The target was an alpha/beta hydrolase from a candidate-phylum bacterium, possibly a single domain of a larger protein. The site lay toward its C-terminus, where a beta strand runs between helices and loops bearing both hydrophobic and charged side chains.

Target sequence: MKNAIILHAMGNTPNDFWYPWLKSNLEQRGYDVWAPQLPDTNNPQISNWVPYIINNGKFNEDTILIGHSAGAAVILSVLEELKVKISQAIIVSGFSTYPGGDGILKPIYDWEKIRNSAEEIVIINSDDDPYGHNDTRGRIMFDMLDMPNSAQIILKKQGHMGTEEFNQEYKKFPLLLRLVK

The starting design was a 67-residue minibinder: MIRVYPRKDDGRRYRLALKELDDDDDDDDGKRYRIEIYDEDGDLVATARDFVFSPDDDDDIIIYVDV

Structure prediction before any mutation:
């Protein structure tokens, strides 16, 4: 059975922004969709998000893994831990570095292990992300992946692609839906 | 407008093609396209995934594809 996982941003729920819209549309395509409420949502840490996702998620060669912001950043650590190669990862407003560090980031990644853990990795950035998770930051990640079947998609003036702080409801994301295998 | 570039500029020439994907459900969200990248010999060397845009969402989209 095809399955998809949707990982929300810091301080959010699976019912925010485009997450429930995407879940519903993927279910109509026949996906079994898991959009969990991640633990300690206002304080994302590798030490709790990664074990939670690995221990409760279903991962196989047909799995689609989608994350937003902190939920996108954590995908790097999840892929690094996987014992199987999934179908696709989509990293929305993601990042692999942050000034001063971040609890959802590792200091160093095994990029070879990451690139071998998914058949395809897609990075989506907006050029004007107010948190700095823009196309320049995403390009660093894209260059480290250095793999066939990967792409960076840069949107103009789409902000964070969902954020309460900057009044972006972003209840639909048609391009993202089309990018899912 | 949709612009597609190779991630690395290796000096080689590539031909990009937009393959319109047929699906009646796409008319509400725009046209579905698959970006295909061919080398000078006409061989397919990379694809970008399907994407869609609607007439009301005409922001610039830039896609970098690893070839």
């Amino acid at each position: 059975m095809k399955n998809a996982i949707i990982l929300h941003a810091m301080g959010n729920t699976p019912n925010d922004f485009w997450y429930p819209w995407l879940k519903s549309n993927l279910e109509q395509r026949g996906y079994d969709v898991w959009a969990p409420q991640l633990p300690d949502t206002n304080n994302p840490q590798i030490s709790n998000w990664v074990p939670y996702i690995i221990n409760n998620g279903k991962f196989n060669e047909d799995t689609i893994l989608i994350g937003h912001s902190a939920g996108a950043a954590v995908i790097l650590s999840v892929l690094e831990e996987l014992k199987v190669k999934i179908s696709q990862a989509i990293i929305v407003s993601g990042f692999s570095t942050y000034p001063g560090g971040d609890g959802i980031l590792k200091p160093i990644y095994d990029w070879e292990k990451i690139r071998n853990s998914a058949e395809e990795i897609v990075i989506i950035n907006s050029d004007d992300d107010p948190y700095g998770h823009n196309d320049t930051r995403g390009r660093i990640m894209f260059d480290m992946l250095d793999m066939p079947n990967s792409a960076q998609i840069i949107l103009k003036k789409q902000g964070h692609m969902g954020t309460e702080e900057f009044n972006q409801e972003y209840k639909k994301f048609p391009l993202l839906l089309r990018l899912v295998k | 407008m949709i612009r597609v570039y190779p991630r690395k500029d290796d000096g080689r020439r590539y031909r990009l093609a937009l393959k319109e994907l047929d699906d009646d459900d796409d008319d509400d969200d725009g046209k579905r396209y698959r970006i295909e990248i061919y080398d000078e010999d006409g061989d397919l060397v990379a694809t970008a995934r399907d994407f869609v845009f609607s007439p009301d969402d005409d922001d610039d989209i830039i896609i970098y594809v690893d070839v």

All structures and binding effects described here were computed, and none was measured. Each candidate was built on the incumbent, the best design up to that point, and compared with it. The first incumbent was the starting design, which had no reliable placement on the target.

## Candidate 1: V52I/D60Q

With V52I/D60Q adopted, the binder was predicted to hold the target more loosely. The substitutions added a methyl group in the binder's fifth strand and removed a negative charge from the following loop. Neither design docked convincingly, so contacts could not explain the difference. The starting design stayed.

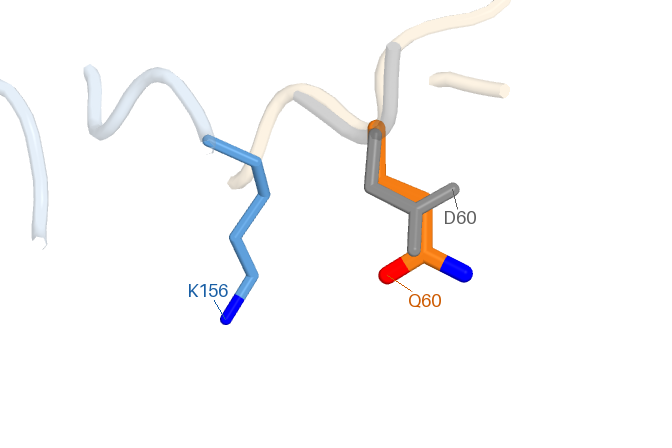
D60Q near target K156, with the old side chain in gray, the new one in orange and target residues in blue. Dashes in these pictures mark polar contacts in a single prediction; only those that persist from model to model count as bonds in the text.

## Candidate 2: R32Q/D60S/I61M

After R32Q/D60S/I61M, the complex was predicted to form less readily. Charges were removed from the third strand and the loop at 60, and a branched side chain in the sixth strand became a flexible one. Again there was no dependable pose to interpret, and the set was dropped.

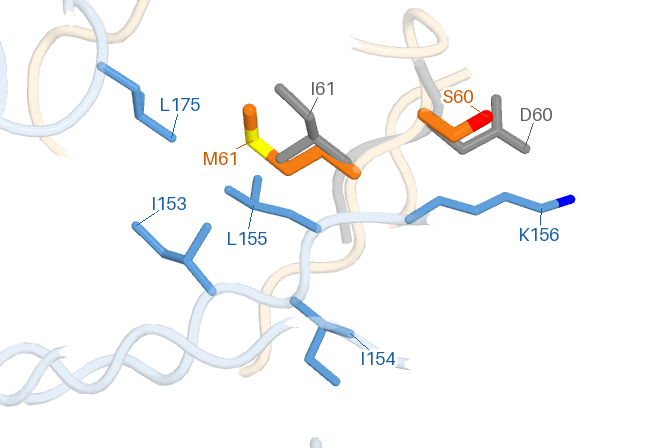
I61M and D60S with target I153, I154, L155, K156 and L175.

## Candidate 3: R7L

The model suggested that R7L loosened binding. A long, positive side chain in an early binder loop became purely hydrophobic. With the placement uncertain before and after, no particular contact could be blamed, and R7 stayed.

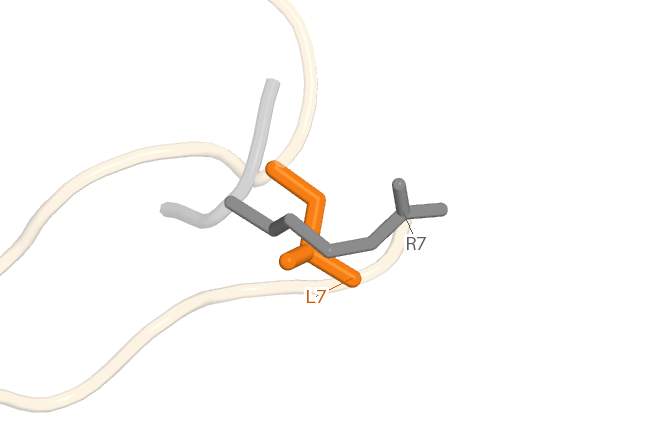
R7L, with the old binder laid onto the new pose and no target residue near enough to draw.

## Candidate 4: R7V

R7V was expected to weaken binding. This variant also lacked a trustworthy pose and was set aside. Since two aliphatic residues of different size had both fared worse, the arginine's charge or reach may have mattered.

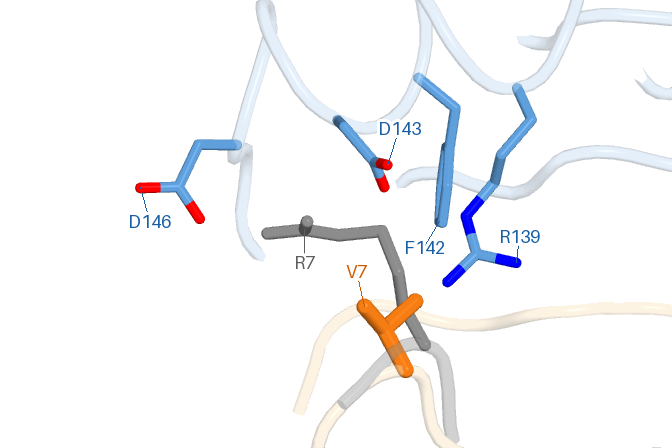
R7V with target R139, F142, D143 and D146.

## Candidate 5: D59P

Making D59P raised predicted binding, and the binder now settled into a defined position. P59, in the loop before the sixth strand, lay against target L155 and Q158. Proline probably helped by stiffening a very acidic loop and offering the leucine a nonpolar surface. This became the incumbent.

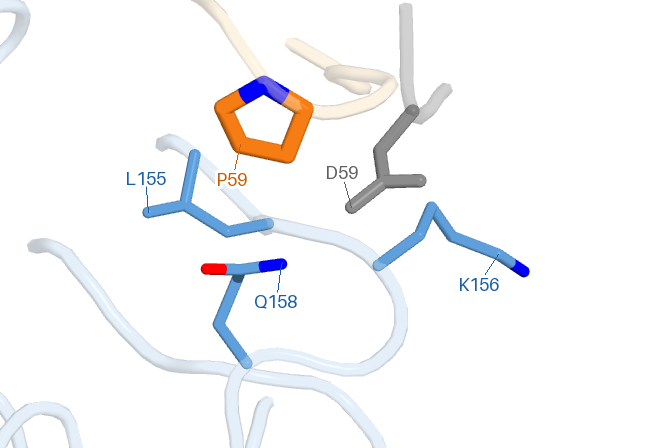
D59P with target L155, K156 and Q158.

## Candidate 6: I62T/D66N

As a pair, I62T/D66N might well bind more tightly than the incumbent, the prediction indicated. Both sat in the sixth strand, which paired with the target's strand. T62 kept the main-chain hydrogen bond to target I154 but gave up the isoleucine's packing on it. D66 had been close to the like charge of target D146; neutral N66 kept the bond to the M147 backbone, added one to S150 and packed on F142.

Binder R7 and Y64 gained contact with target R139, while R7 lost its packing on D143 and its salt bridge to D146. Relief of repulsion at 66 was a plausible cause of the gain, though it was not isolated. Both substitutions were kept.

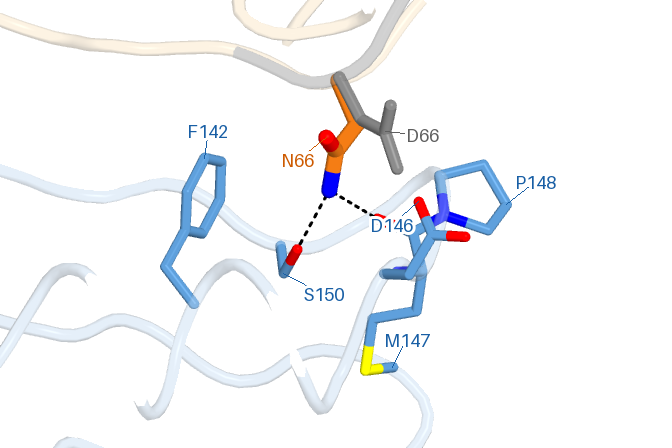
D66N with target F142, D146, M147, P148 and S150.

## Candidate 7: R49E/V52I/D58I

Once R49E/V52I/D58I was introduced, predicted binding was looser and the pose became uncertain. In the incumbent, loop residue R49 had formed a salt bridge with target E120 and a hydrogen bond to the L179 backbone. V52 had packed on target R178 and bonded to it through the main chain, while loop residue D58 paired with its charge. Reversing one salt-bridging charge and removing the other seemed likelier causes than the extra methyl at 52. None was retained.

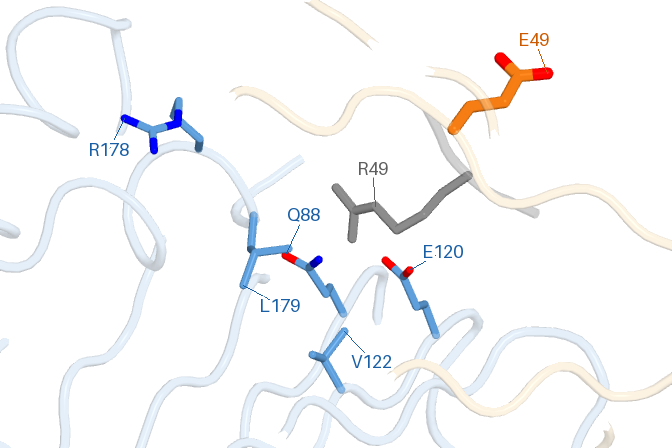
R49E, laid onto the earlier design's pose, with target Q88, E120, V122, R178 and L179.

## Candidate 8: R49Y/S54D/P59Q

With R49Y/S54D/P59Q, the complex was expected to form less readily, and it no longer had a clear arrangement. Tyrosine could not supply a charge for target E120, and glutamine replaced the proline that had rested on L155 and Q158. Loop residue S54 had only grazed target R178. Either of the larger losses could have accounted for the result, and the incumbent stood.

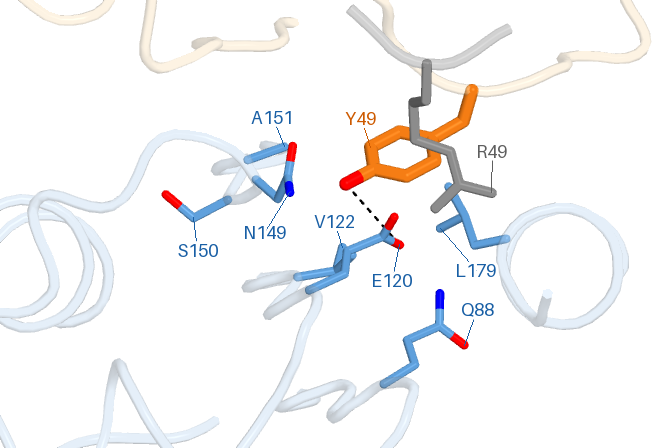
R49Y with target Q88, E120, V122, N149, S150, A151 and L179.

## Candidate 9: D60L

The modeled complex suggested that D60L greatly loosened binding, leaving no credible pose. D60 had packed against target K156 and shared a backbone hydrogen bond with it. Leucine could in principle make that bond too, so the aspartate probably contributed something else, such as loop shape or a favorable charge near the lysine. D60 was kept.

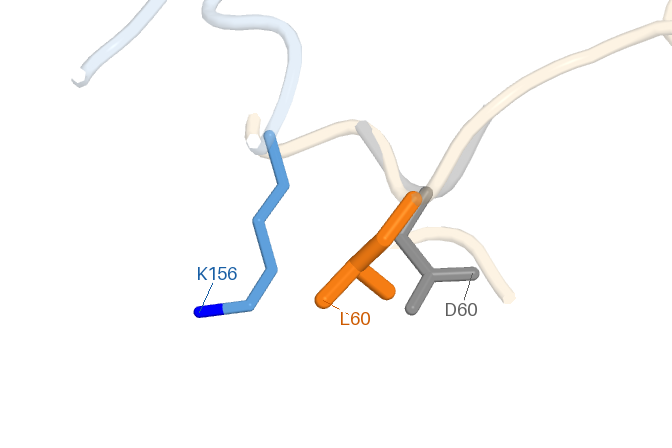
D60L beside target K156.

## Candidate 10: K8E

K8E was expected to improve binding by a large margin. K8 had made no persistent contact, and E8 only brushed target R139. Its neighbor R7, however, regained the salt bridge to D146 and bonded through its backbone to R139. Binder D58 came to pack on target L175, while Y64 left R139. The charge reversal may have let this loop sit more comfortably beside the target arginine. It was carried forward.

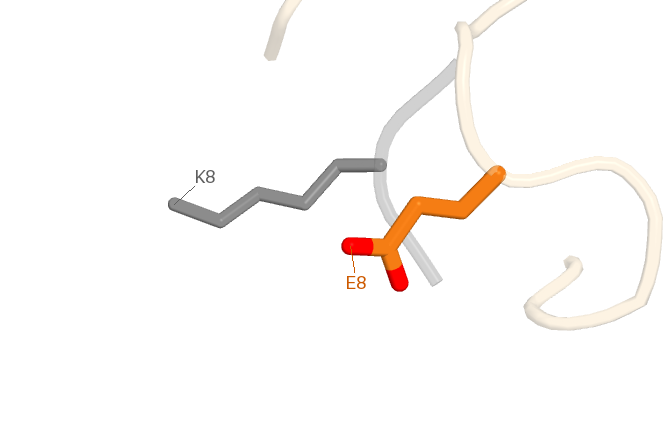
K8E, with the old binder laid onto the new pose and no target residue within drawing range.

## Candidate 11: V65L

Making V65L lowered predicted binding. This sixth-strand side chain moved its packing from target N149 to A151. Binder R7, I63 and Y64 gained packing on D146, I153 and Q152, respectively, but D58 left L175 and N66 lost hydrogen bonds to the backbones of D146 and N149. The longer side chain apparently disturbed the end of the strand pairing, which the added packing did not offset. Valine stayed.

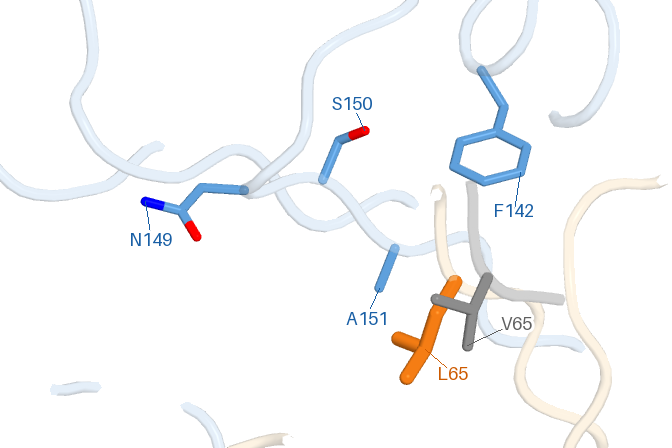
V65L with target F142, N149, S150 and A151.

## Candidate 12: A48G/I61F/V65A

On the prediction, the A48G/I61F/V65A variant might well bind far less tightly than the incumbent, and it had no settled placement. Loop residue A48 had scarcely reached target N149, V65 had packed on it, and I61 had packed on L155. A bulky ring at 61, lost packing at 65 or a floppier loop could each have contributed. All were discarded.

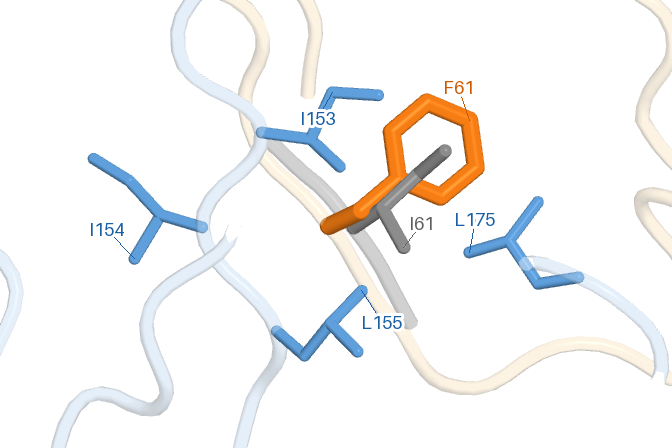
I61F with target I153, I154, L155 and L175.

## Candidate 13: L16A/T47V/D56A

With L16A/T47V/D56A in place, the binder was predicted to bind more tightly. Position 16, in the second strand, and loop position 56 had no lasting target contact before or after. In the fourth strand, T47 had just skimmed target N149, whereas V47 bonded to it through the backbone; meanwhile V65 lost its packing there. Valine may have positioned the strand better, but the effects could not be separated. The trio entered the incumbent.

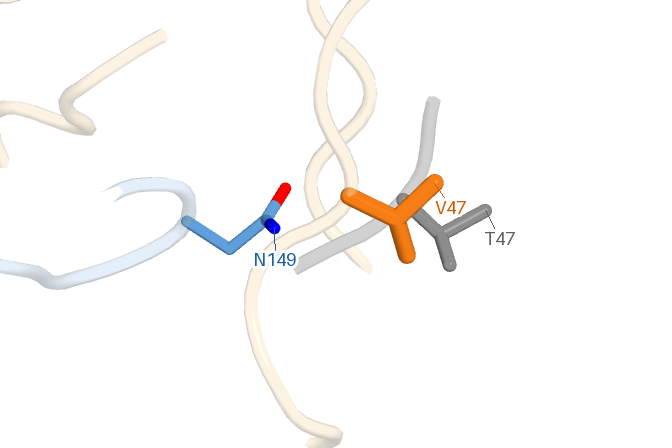
T47V beside target N149.

## Candidate 14: D29N/A48T/V52I

After D29N/A48T/V52I, the complex was predicted to form more readily. Loop position 29 stayed clear of the target, T48 touched N149 as lightly as alanine had, and I52 preserved the valine's packing and backbone bond with R178. Binder I61 gained packing on target I153, while R7 lost its backbone bond to R139 and F51 left L179. These shifts did not clearly explain the gain. The set was adopted, including V52I, which had earlier appeared only in unfavorable combinations.

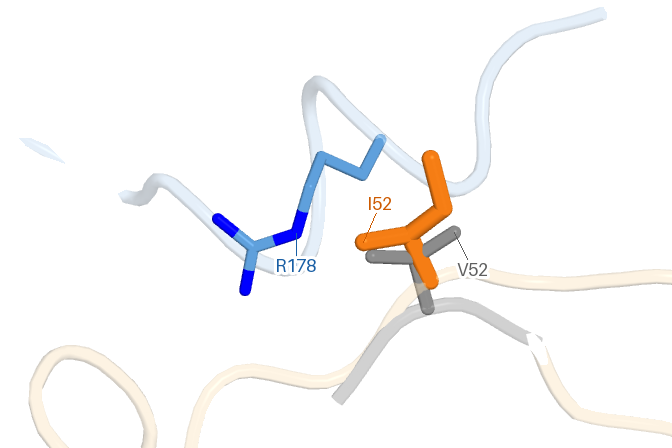
V52I beside target R178.

## Candidate 15: R49Q/F53G

The model suggested that R49Q/F53G loosened binding severely. Q49 merely packed on target L179, losing the arginine's salt bridge to E120, its bond to the L179 backbone and its contact with K181. F53, in the fifth strand, had lightly touched L175 and R178; glycine grazed only R178.

Although binder R7 recovered its bond to R139, V47 lost its bond to N149, P59 left L155 and I61 left I153. The missing salt bridge and a glycine-weakened strand were both plausible causes. The incumbent was unchanged.

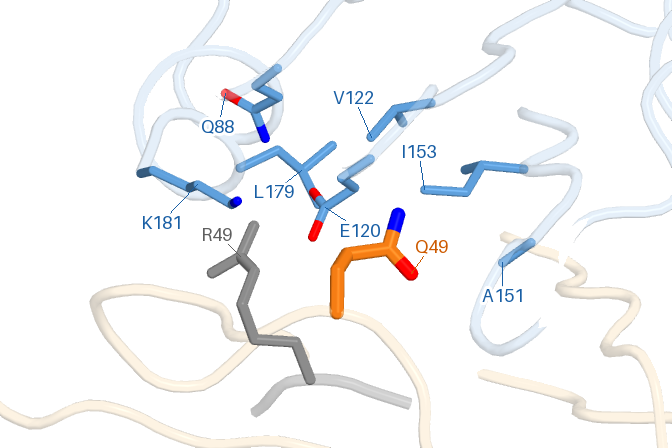
R49Q with target Q88, E120, V122, A151, I153, L179 and K181.

## What the target favored

The best design was candidate 14, carrying K8E/L16A/D29N/T47V/A48T/V52I/D56A/D59P/I62T/D66N. It had a confidently modeled interface and was predicted to bind far better than the start.

Final sequence: MIRVYPREDDGRRYRAALKELDDDDDDDNGKRYRIEIYDEDGDLVAVTRDFIFSPADDPDITIYVNV

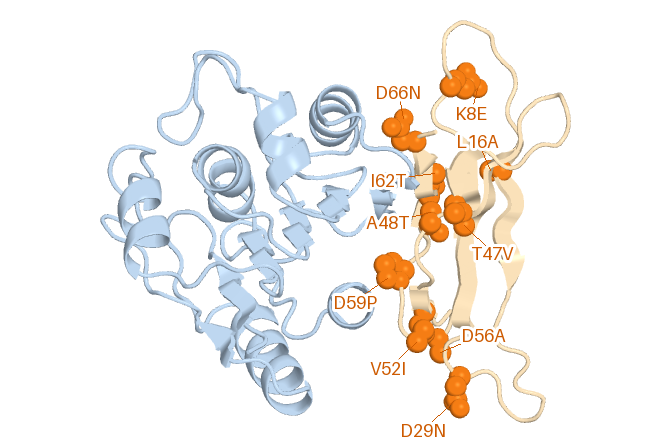
The final complex, with the target in pale blue, the binder in pale orange and side chains that differ from the start as orange spheres.

The predictions favored a binder that extended the target's sheet, with the backbones of binder D60, T62, Y64 and N66 bonded to target K156, I154, Q152 and N149/S150, respectively. Nonpolar side chains covered this seam: P59 on L155, I61 on I153 and L155, I63 on I153, and Y64 on F142 and I154. Position 66 appeared to suit a neutral hydrogen-bonding residue next to target D146. Alongside the seam, binder A46 and V47 met target N149, and I52 met R178.

Complementary charges flanked the strand. Binder R7 paired with target D143 and D146, R49 with E120, and D58 with R178, while glutamate at 8 was strongly preferred to lysine despite its slight contact with R139.

The clearest things to avoid, on these predictions, were aliphatic residues at 7 and leucine at 60 or 65. Every variant that replaced R49, D58, I61 or the new P59 also fared worse, though always alongside other substitutions, so those warnings were less certain.